Side-chain substitutions in a minibinder for a DUF5776 domain

We start with a 78-residue minibinder that sits against the DUF5776 domain-containing protein of Levilactobacillus brevis.

The target sequence: MHFPGCYGTFDVSQMYSNYYYGTATKAAKPKKAIYYRYNPKMIYARTPINRYKDIAFKHKVDNFPAGTVFAIAKVVTYGKITRFQLANGYYITSNQANVNRYIIPLMAASNE

The starting binder: MSRRSREEEELEMIFFAMIASGDVSYLIELPGAGFVMTPSADGRYMVQDADGKTKYYSRSERIAIAREYLRLRRARRQ

The predicted pose of the binder on its target:
């Protein structure tokens, strides 16, 4: 369940992606675009990603490095895809090529 | 590897999970929810709230906060 001994900031994100609550681990991003259709509550950036004021991604606010963790307020439909909306109303990608759900270890979840 | 080291790695992950729960502003001294947690080169994490206010947390601080979170959640269930 755990990968001991790795403490780097980006290494932590990579280590965590190999632990997966109830599902198989995946090493590579999907070939076709897959967008989250539900709110995973928390995600981490696999790649650098932008944050935008608008759902159409026309007005960039800032950029975040790989390993950044986001708390997701809701998933918003945008045509045939979705976007993640943050609590301040800004948007980021929900494409699984760029983000992945943040896996909570079973031990931590059970100790609520 | 030691049991303490594994426990601390799990507490680091709990820190991010507790922030995602949204009921933790009293523990991290930032108002609001919708936090973004960005790694910095010095090994700390910058936690930013919805208004853009920031605070940096070292690994040991994140572990301590996660321990307190779990203790308080257990107490609330009683």
């Amino acid at each position: 369940m755990h990968f001991p001994g790795c403490y780097g900031t980006f290494d932590v994100s990579q280590m965590y992606s190999n632990y997966y609550y109830g599902t198989a681990t995946k090493a590579a991003k999907p070939k076709k675009a897959i967008y989250y259709r539900y709110n995973p509550k928390m995600i981490y950036a696999r790649t650098p990603i932008n944050r935008y004021k608008d759902i159409a991604f026309k007005h960039k606010v800032d950029n975040f490095p790989a390993g950044t963790v986001f708390a997701i307020a809701k998933v918003v439909t945008y045509g045939k895809i979705t976007r993640f909306q943050l609590a301040n109303g800004y948007y980021i990608t929900s494409n699984q090529a760029n983000v992945n759900r943040y896996i909570i270890p079973l031990m931590a979840a059970s100790n609520e | 590897m030691s049991r303490r080291s594994r426990e601390e790695e799990e507490l680091e992950m709990i820190f991010f999970a507790m922030i995602a729960s949204g009921d933790v502003s009293y523990l991290i001294e930032l108002p609001g929810a919708g936090f973004v947690m960005t790694p910095s080169a010095d090994g700390r994490y910058m936690v930013q709230d919805a208004d853009g206010k920031t605070k940096y947390y070292s690994r040991s601080e994140r572990i301590a906060i996660a321990r307190e979170y779990l203790r308080l959640r257990r107490a609330r269930r009683q």

The binder's first strand pairs with the target, its Phe35 and Met37 making backbone hydrogen bonds to target Ala71 and Val69. Along that strand, Val36 rests on target Phe64 and Phe70, and Pro39 on target Gly67 and Thr68. The binder's first helix lies across target Met42, Tyr102, Ile104, Pro105 and Met107, while Gln48, on its second strand, hydrogen-bonds to target Arg51.

Every structure here is computed, and every effect on binding is a judgment from the modelled interface, not a measurement. All substitutions are in the binder, and each variant is built on the best design so far and compared with it.

1. Once Gln48Glu is in the sequence, affinity is predicted to be much higher. The hydrogen bond from this second-strand position to target Arg51 becomes a salt bridge, and the binder shifts so that its Phe35 packs against target Leu86, Ala87 and Asn88. Glutamate keeps the reach of glutamine and adds a charge opposite to arginine's, which plausibly explains the gain. We keep Glu48.

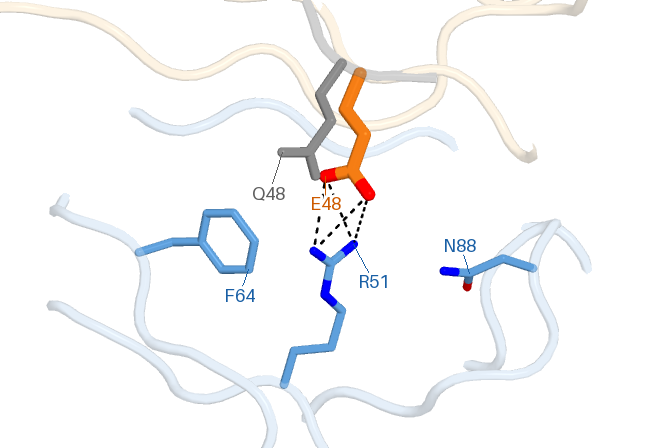
Gln48Glu beside target Arg51, Phe64 and Asn88, with the old side chain gray, the new one orange and the target's residues blue. The close-ups each come from a single predicted structure, whose polar contacts are dashed; the description keeps to bonds found in a majority of the models.

2. Met13His: a better binder, by prediction. In the current pose, this first-helix methionine only grazes target Tyr102, Ile103 and Pro105. Histidine, with the binder resettling, packs on target Val12 and hydrogen-bonds to target Tyr102. A ring with polar nitrogens seems to suit a spot that offers both a nonpolar surface and a hydrogen-bond partner. We keep His13.

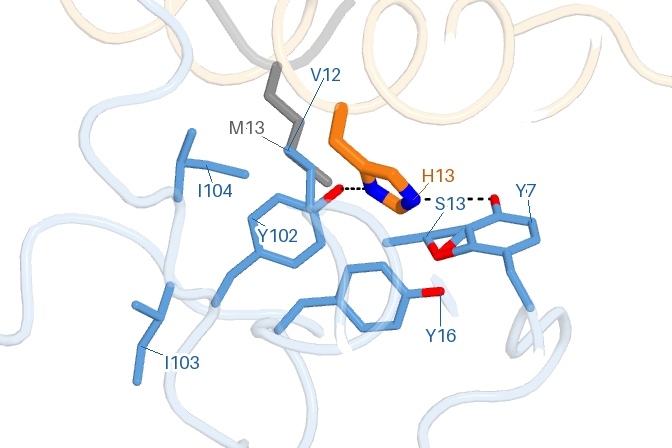
Met13His among target residues including Val12, Tyr102, Ile103 and Ile104.

3. The complex with a binder bearing Met1Val, Val36Tyr and Pro39Leu is likely far looser than with the best design so far. No reliable pose emerges, so we have no new contacts to read. Met1 has no stable contact to lose, but Val36 sits on target Phe64 and Phe70, and Pro39 on target Pro65, Gly67 and Thr68. Larger side chains may crowd these strand positions, though we cannot separate their effects.

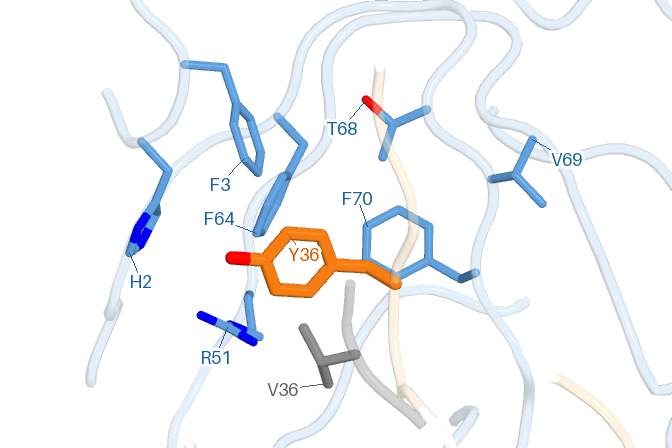
Val36Tyr with target residues including Phe64, Val69 and Phe70.

4. With His13Glu, Phe35Ile and Pro39Ile in place, the target is predicted to be engaged far worse. Glu13 gives up the hydrogen bond to target Tyr102 and merely brushes target Pro105. Ile35 keeps the backbone pairing but loses target Ala87, and Ile39 has no lasting contact. The binder's Thr38 trades target Pro65 for a hydrogen bond to target Thr68, evidently too little to offset losses in both helix and strand.

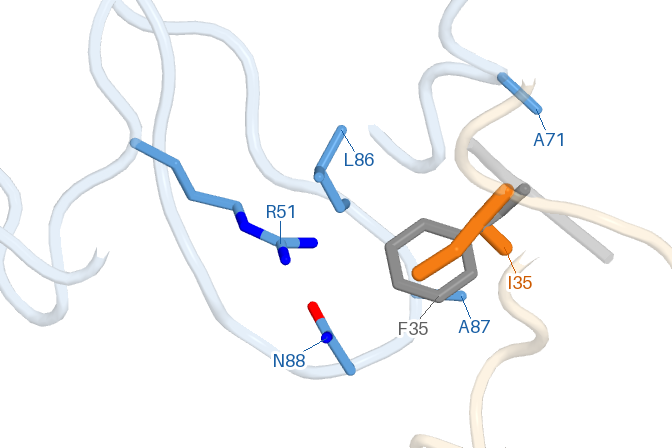
Phe35Ile near target Ala71, Leu86, Ala87 and Asn88.

5. Phe16Arg, Ala20Pro and Phe35Leu together are likely very detrimental to binding. Leu35 preserves the phenylalanine's contacts. In the helix, Arg16 stays on target Tyr102 but leaves target Val69, while Pro20 adds target Ala71 to the existing contact with target Met42. The binder's Pro39 also slips off target Pro65 and Thr68. A charge on a nonpolar patch and a proline in a helix are both reasonable suspects.

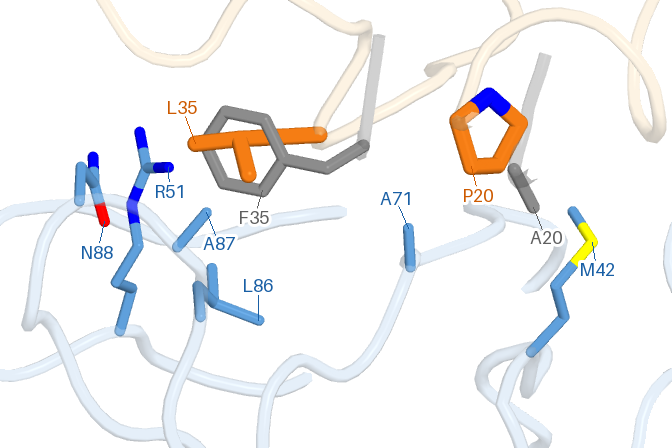
Phe35Leu and Ala20Pro with target Met42, Ala71, Leu86, Ala87 and Asn88.

6. Once Phe35Tyr is in the sequence, we expect affinity to be about unchanged. Tyrosine retains the strand pairing and the packing on target Leu86, Ala87 and Asn88, and adds hydrogen bonds to target Arg51 and Asn88. Those bonds may only repay the cost of taking the polar groups out of water. Phe35 stays.

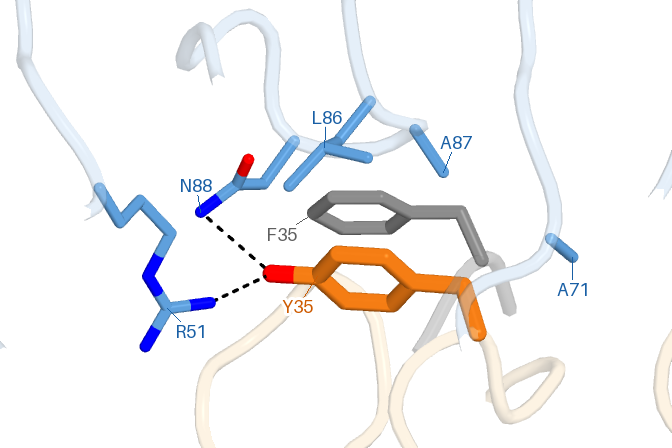
Phe35Tyr with target Arg51, Leu86, Ala87 and Asn88.

7. Phe35His: no real change in predicted binding. The smaller, more polar ring makes the same contacts as phenylalanine. As the pose shifts, binder Ala50 reaches target Ala87 and binder Arg77 forms a salt bridge with target Glu112, with no net benefit. Position 35 appears to accept different aromatic rings, and again Phe35 stays.

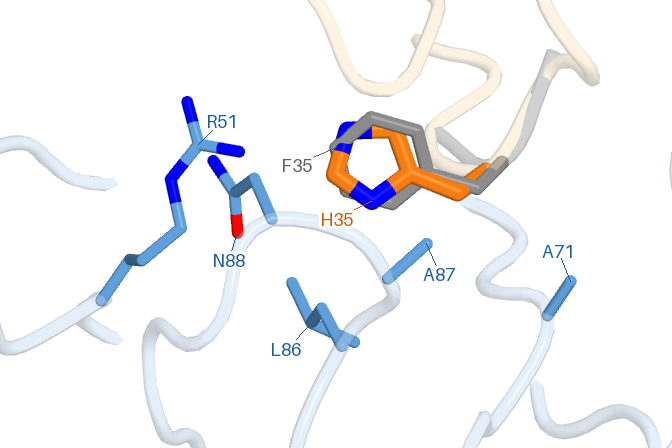
Phe35His against target Ala71, Leu86, Ala87 and Asn88.

8. The complex with a binder bearing Glu9Met, Val36Asp and Tyr45Leu is likely much looser. The model cannot place this binder with confidence. Of the residues replaced, Glu9 holds no steady contact and Tyr45 only skims target Gly67, whereas Val36 packs on target Phe64 and Phe70. Burying a carboxylate against those rings would be costly, so Asp36 is the leading suspect, although it is not tested alone.

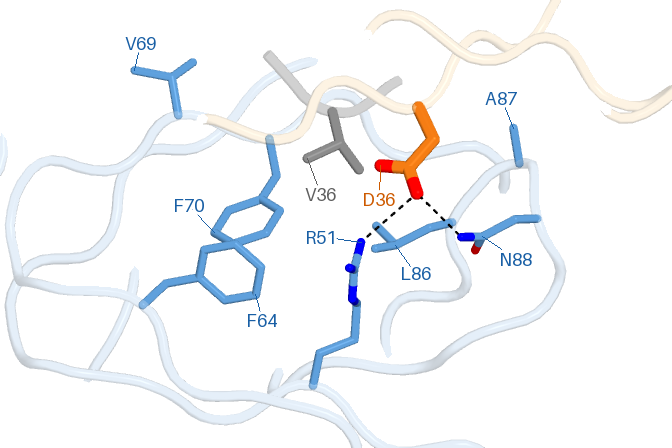
Val36Asp with target residues including Phe64, Phe70 and Leu86.

9. With Ala20Trp, Phe35Tyr and Arg73Gln in place, modelled engagement of the target is worse. Trp20 spreads from target Met42 onto Lys41 and Ala71, Tyr35 repeats its hydrogen bonds, and Gln73, in the second helix, loses a faint contact with target Ala109. Since Phe35Tyr alone is neutral, suspicion falls on the other two. Tryptophan may be too bulky where alanine lets the helix sit close.

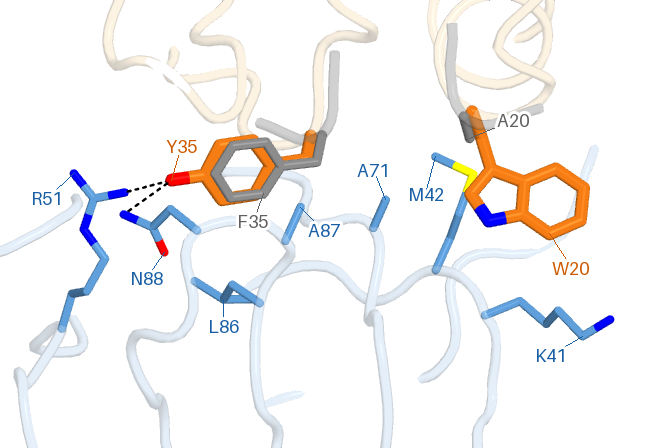
Phe35Tyr and Ala20Trp with target Lys41, Met42, Arg51, Ala71 and Asn88.

10. Phe16Arg by itself is likely highly detrimental to binding. Phenylalanine spans target Val69 and Tyr102. Arginine still packs on that tyrosine and even hydrogen-bonds to it, but abandons the valine, and binder Pro39 loses target Pro65. We infer that this helix position needs a broad nonpolar face. This substitution could also be enough to account for variant 5.

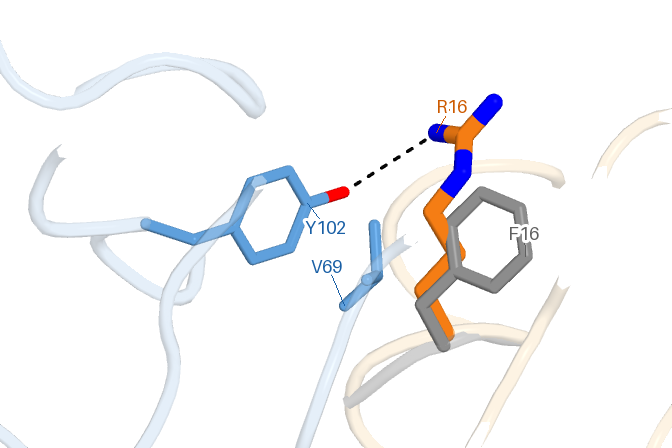
Phe16Arg with target Val69 and Tyr102, the old binder laid onto the new pose.

11. Once Glu10Arg, Ala41Ser and Asp49Phe are in the sequence, computed affinity is higher. In the first helix, Glu10 hardly touches target Met107, whereas Arg10 packs on target Pro105. Neither loop position 41 nor strand position 49 makes steady contact, before or after. The arginine's long chain offers a visible explanation, but the others could act through the binder's fold or charge, so none gets sole credit. We keep all three.

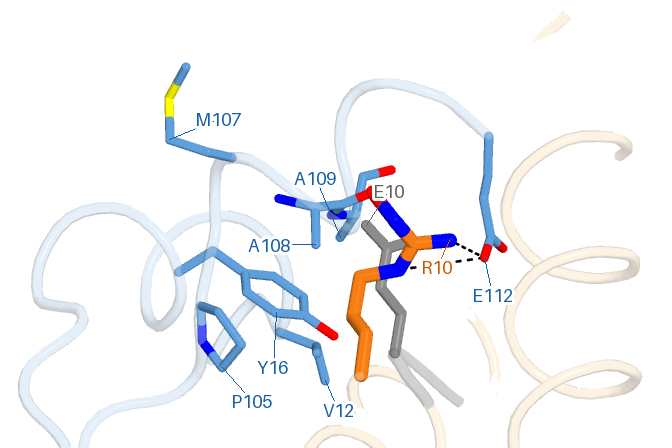
Glu10Arg near target residues including Pro105, Met107 and Glu112.

12. Ile14His, Met37Leu and Glu48Gln: a far worse binder, as modelled. Position 14 barely reaches target Ile104 with either residue. Leu37 keeps its backbone bond and packing with target Val69 but loses target Phe70, and Gln48 reduces the salt bridge with target Arg51 to a hydrogen bond. That undoes variant 1 and probably contributes, though the shorter leucine may matter too.

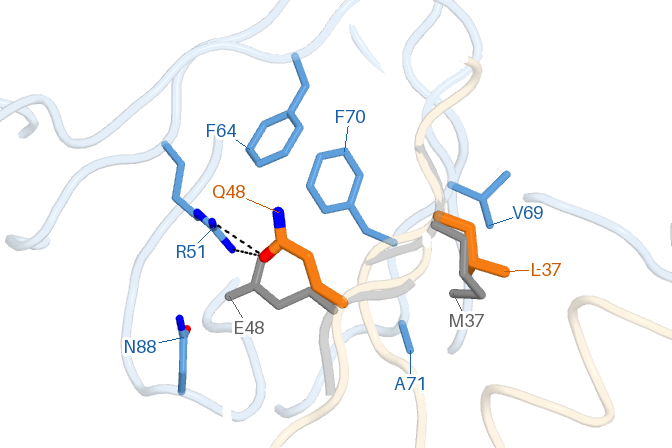
Met37Leu and Glu48Gln with target Arg51, Val69 and Phe70.

13. The complex with a binder bearing Phe35Tyr, now on the updated background, is likely no different from that with the best design so far. Tyrosine hydrogen-bonds to target Asn88, this time without target Arg51, and binder His13 loses its packing on target Tyr102. The hydroxyl again seems tolerated without being useful, so Phe35 remains.

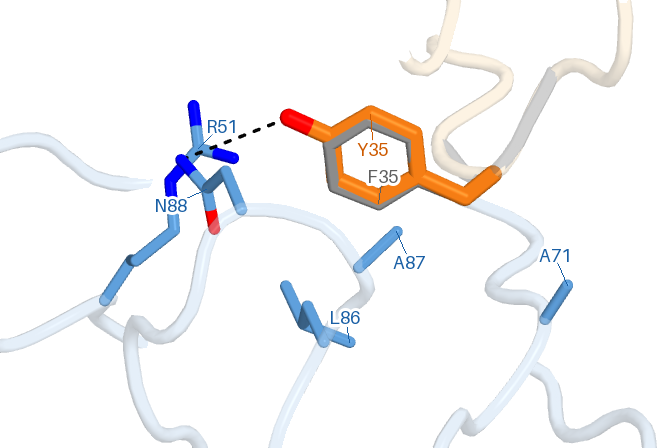
Phe35Tyr with target Arg51, Leu86, Ala87 and Asn88, the old binder laid onto the new pose.

14. With Ile14Met, Asp23Ile and Thr38Ile in place, the target is expected to be engaged less well. Met14 reaches target Met107, Ile38 adds target Phe64 to its contact with target Pro65, and loop position 23 stays off the interface. Meanwhile, binder His13 stops packing on target Tyr102, and binder Met37 on target Phe70. The new nonpolar contacts may come at the expense of better ones.

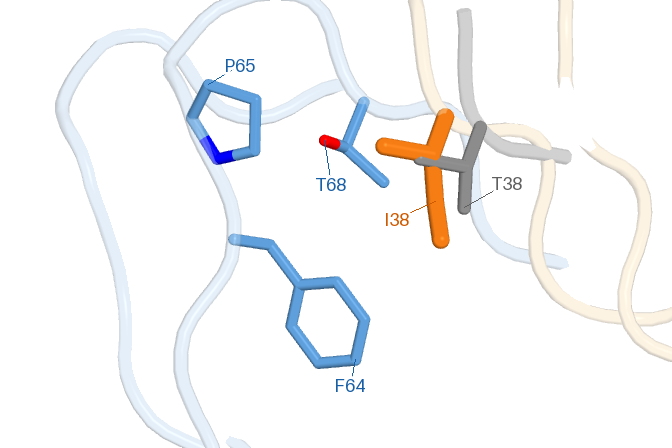
Thr38Ile with target Phe64, Pro65 and Thr68.

15. His13Tyr, Ile14Met and Ser21Met are likely detrimental to binding. Tyr13 packs more widely than histidine, adding target Met42 and Ile103, but lacks the hydrogen bond to target Tyr102. Neither methionine holds a contact. Binder Phe16 gains target Met42 while binder Ala17 loses target Ile104, so the larger ring may be nudging the helix out of its preferred seat.

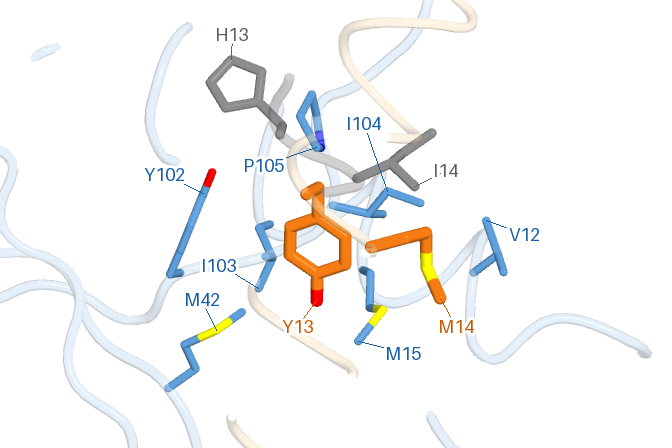
His13Tyr and Ile14Met with target residues including Met42, Tyr102, Ile104 and Pro105.

16. Once His13Phe, Pro39Phe and Arg74Thr are in the sequence, predicted affinity is much lower. There is no trustworthy pose to inspect. Phenylalanine's ring cannot supply the hydrogen bond from position 13 to target Tyr102, and at 39 it may be too large to nestle against target Pro65, Gly67 and Thr68. Arg74 has only a glancing contact with target Glu112 to lose. The individual effects remain unresolved.

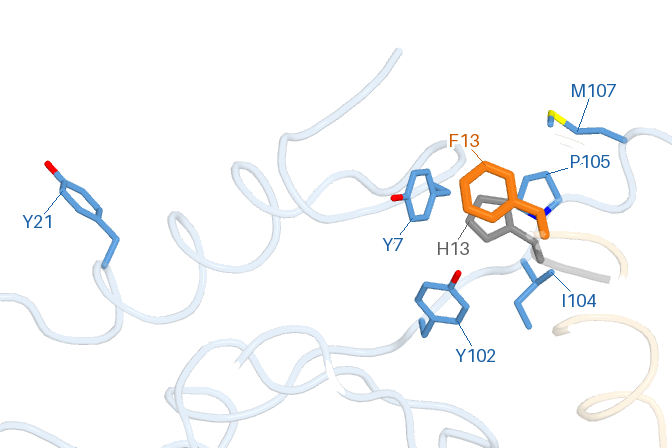
His13Phe with target residues including Tyr102, Ile104 and Pro105.

17. Glu7Lys: essentially no change in computed binding. Neither side chain at this first-helix position makes steady contact with the target, which is probably why reversing the charge matters so little. Glu7 stays.

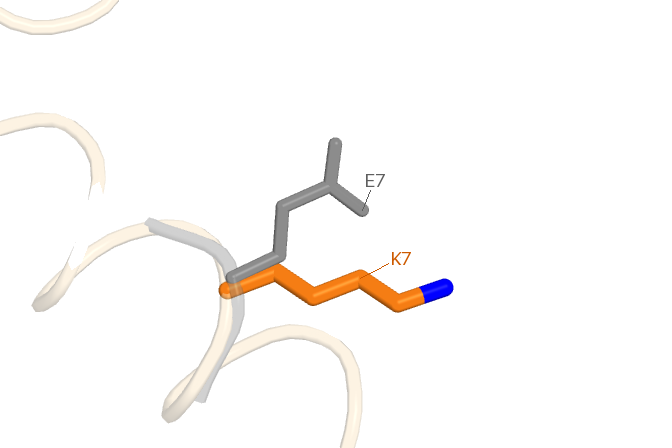
Glu7Lys, with the old binder laid onto the new pose and no target residue close enough to draw.

The best design overall is variant 11, which carries Glu10Arg, Met13His, Ala41Ser, Gln48Glu and Asp49Phe. Its interface is modelled with confidence, and it is predicted to bind far better than the starting design.

Its sequence: MSRRSREEERLEHIFFAMIASGDVSYLIELPGAGFVMTPSSDGRYMVEFADGKTKYYSRSERIAIAREYLRLRRARRQ

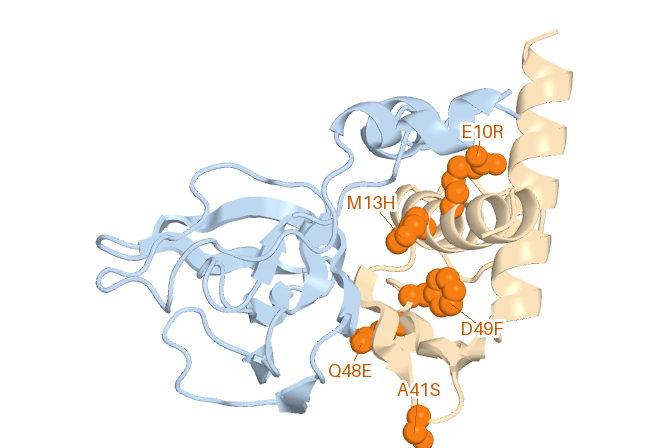
The final complex, with the target pale blue, the binder pale orange and the side chains that differ from the start as orange spheres.

So what does this target want? The predictions favor a binder strand paired with target Val69 and Ala71, with an aromatic ring at 35, compact nonpolar Val36 against target Phe64 and Phe70, Met37 reaching target Phe70, and Pro39 close to target Gly67. Beside that strand, they favor a negative charge at 48 facing target Arg51.

On the first helix, they favor a ring that can hydrogen-bond to target Tyr102, as His13 does, a large nonpolar face at 16, and probably small residues such as Ala17 and Ala20 against target Ile104 and Met42. Arg10 on target Pro105 and a salt bridge from binder Arg73 to target Asp11 complete the modelled interface, though neither is tested alone.

The evidence is firmest for positions 13, 16, 35 and 48, where single substitutions isolate the effect. The predictions argue against arginine at 16 and, more tentatively, against charge at 36, proline at 20, and extra bulk at 20, 36 or 39. An added hydrogen bond or wider packing does not by itself improve predicted binding, especially when an existing contact is lost in exchange.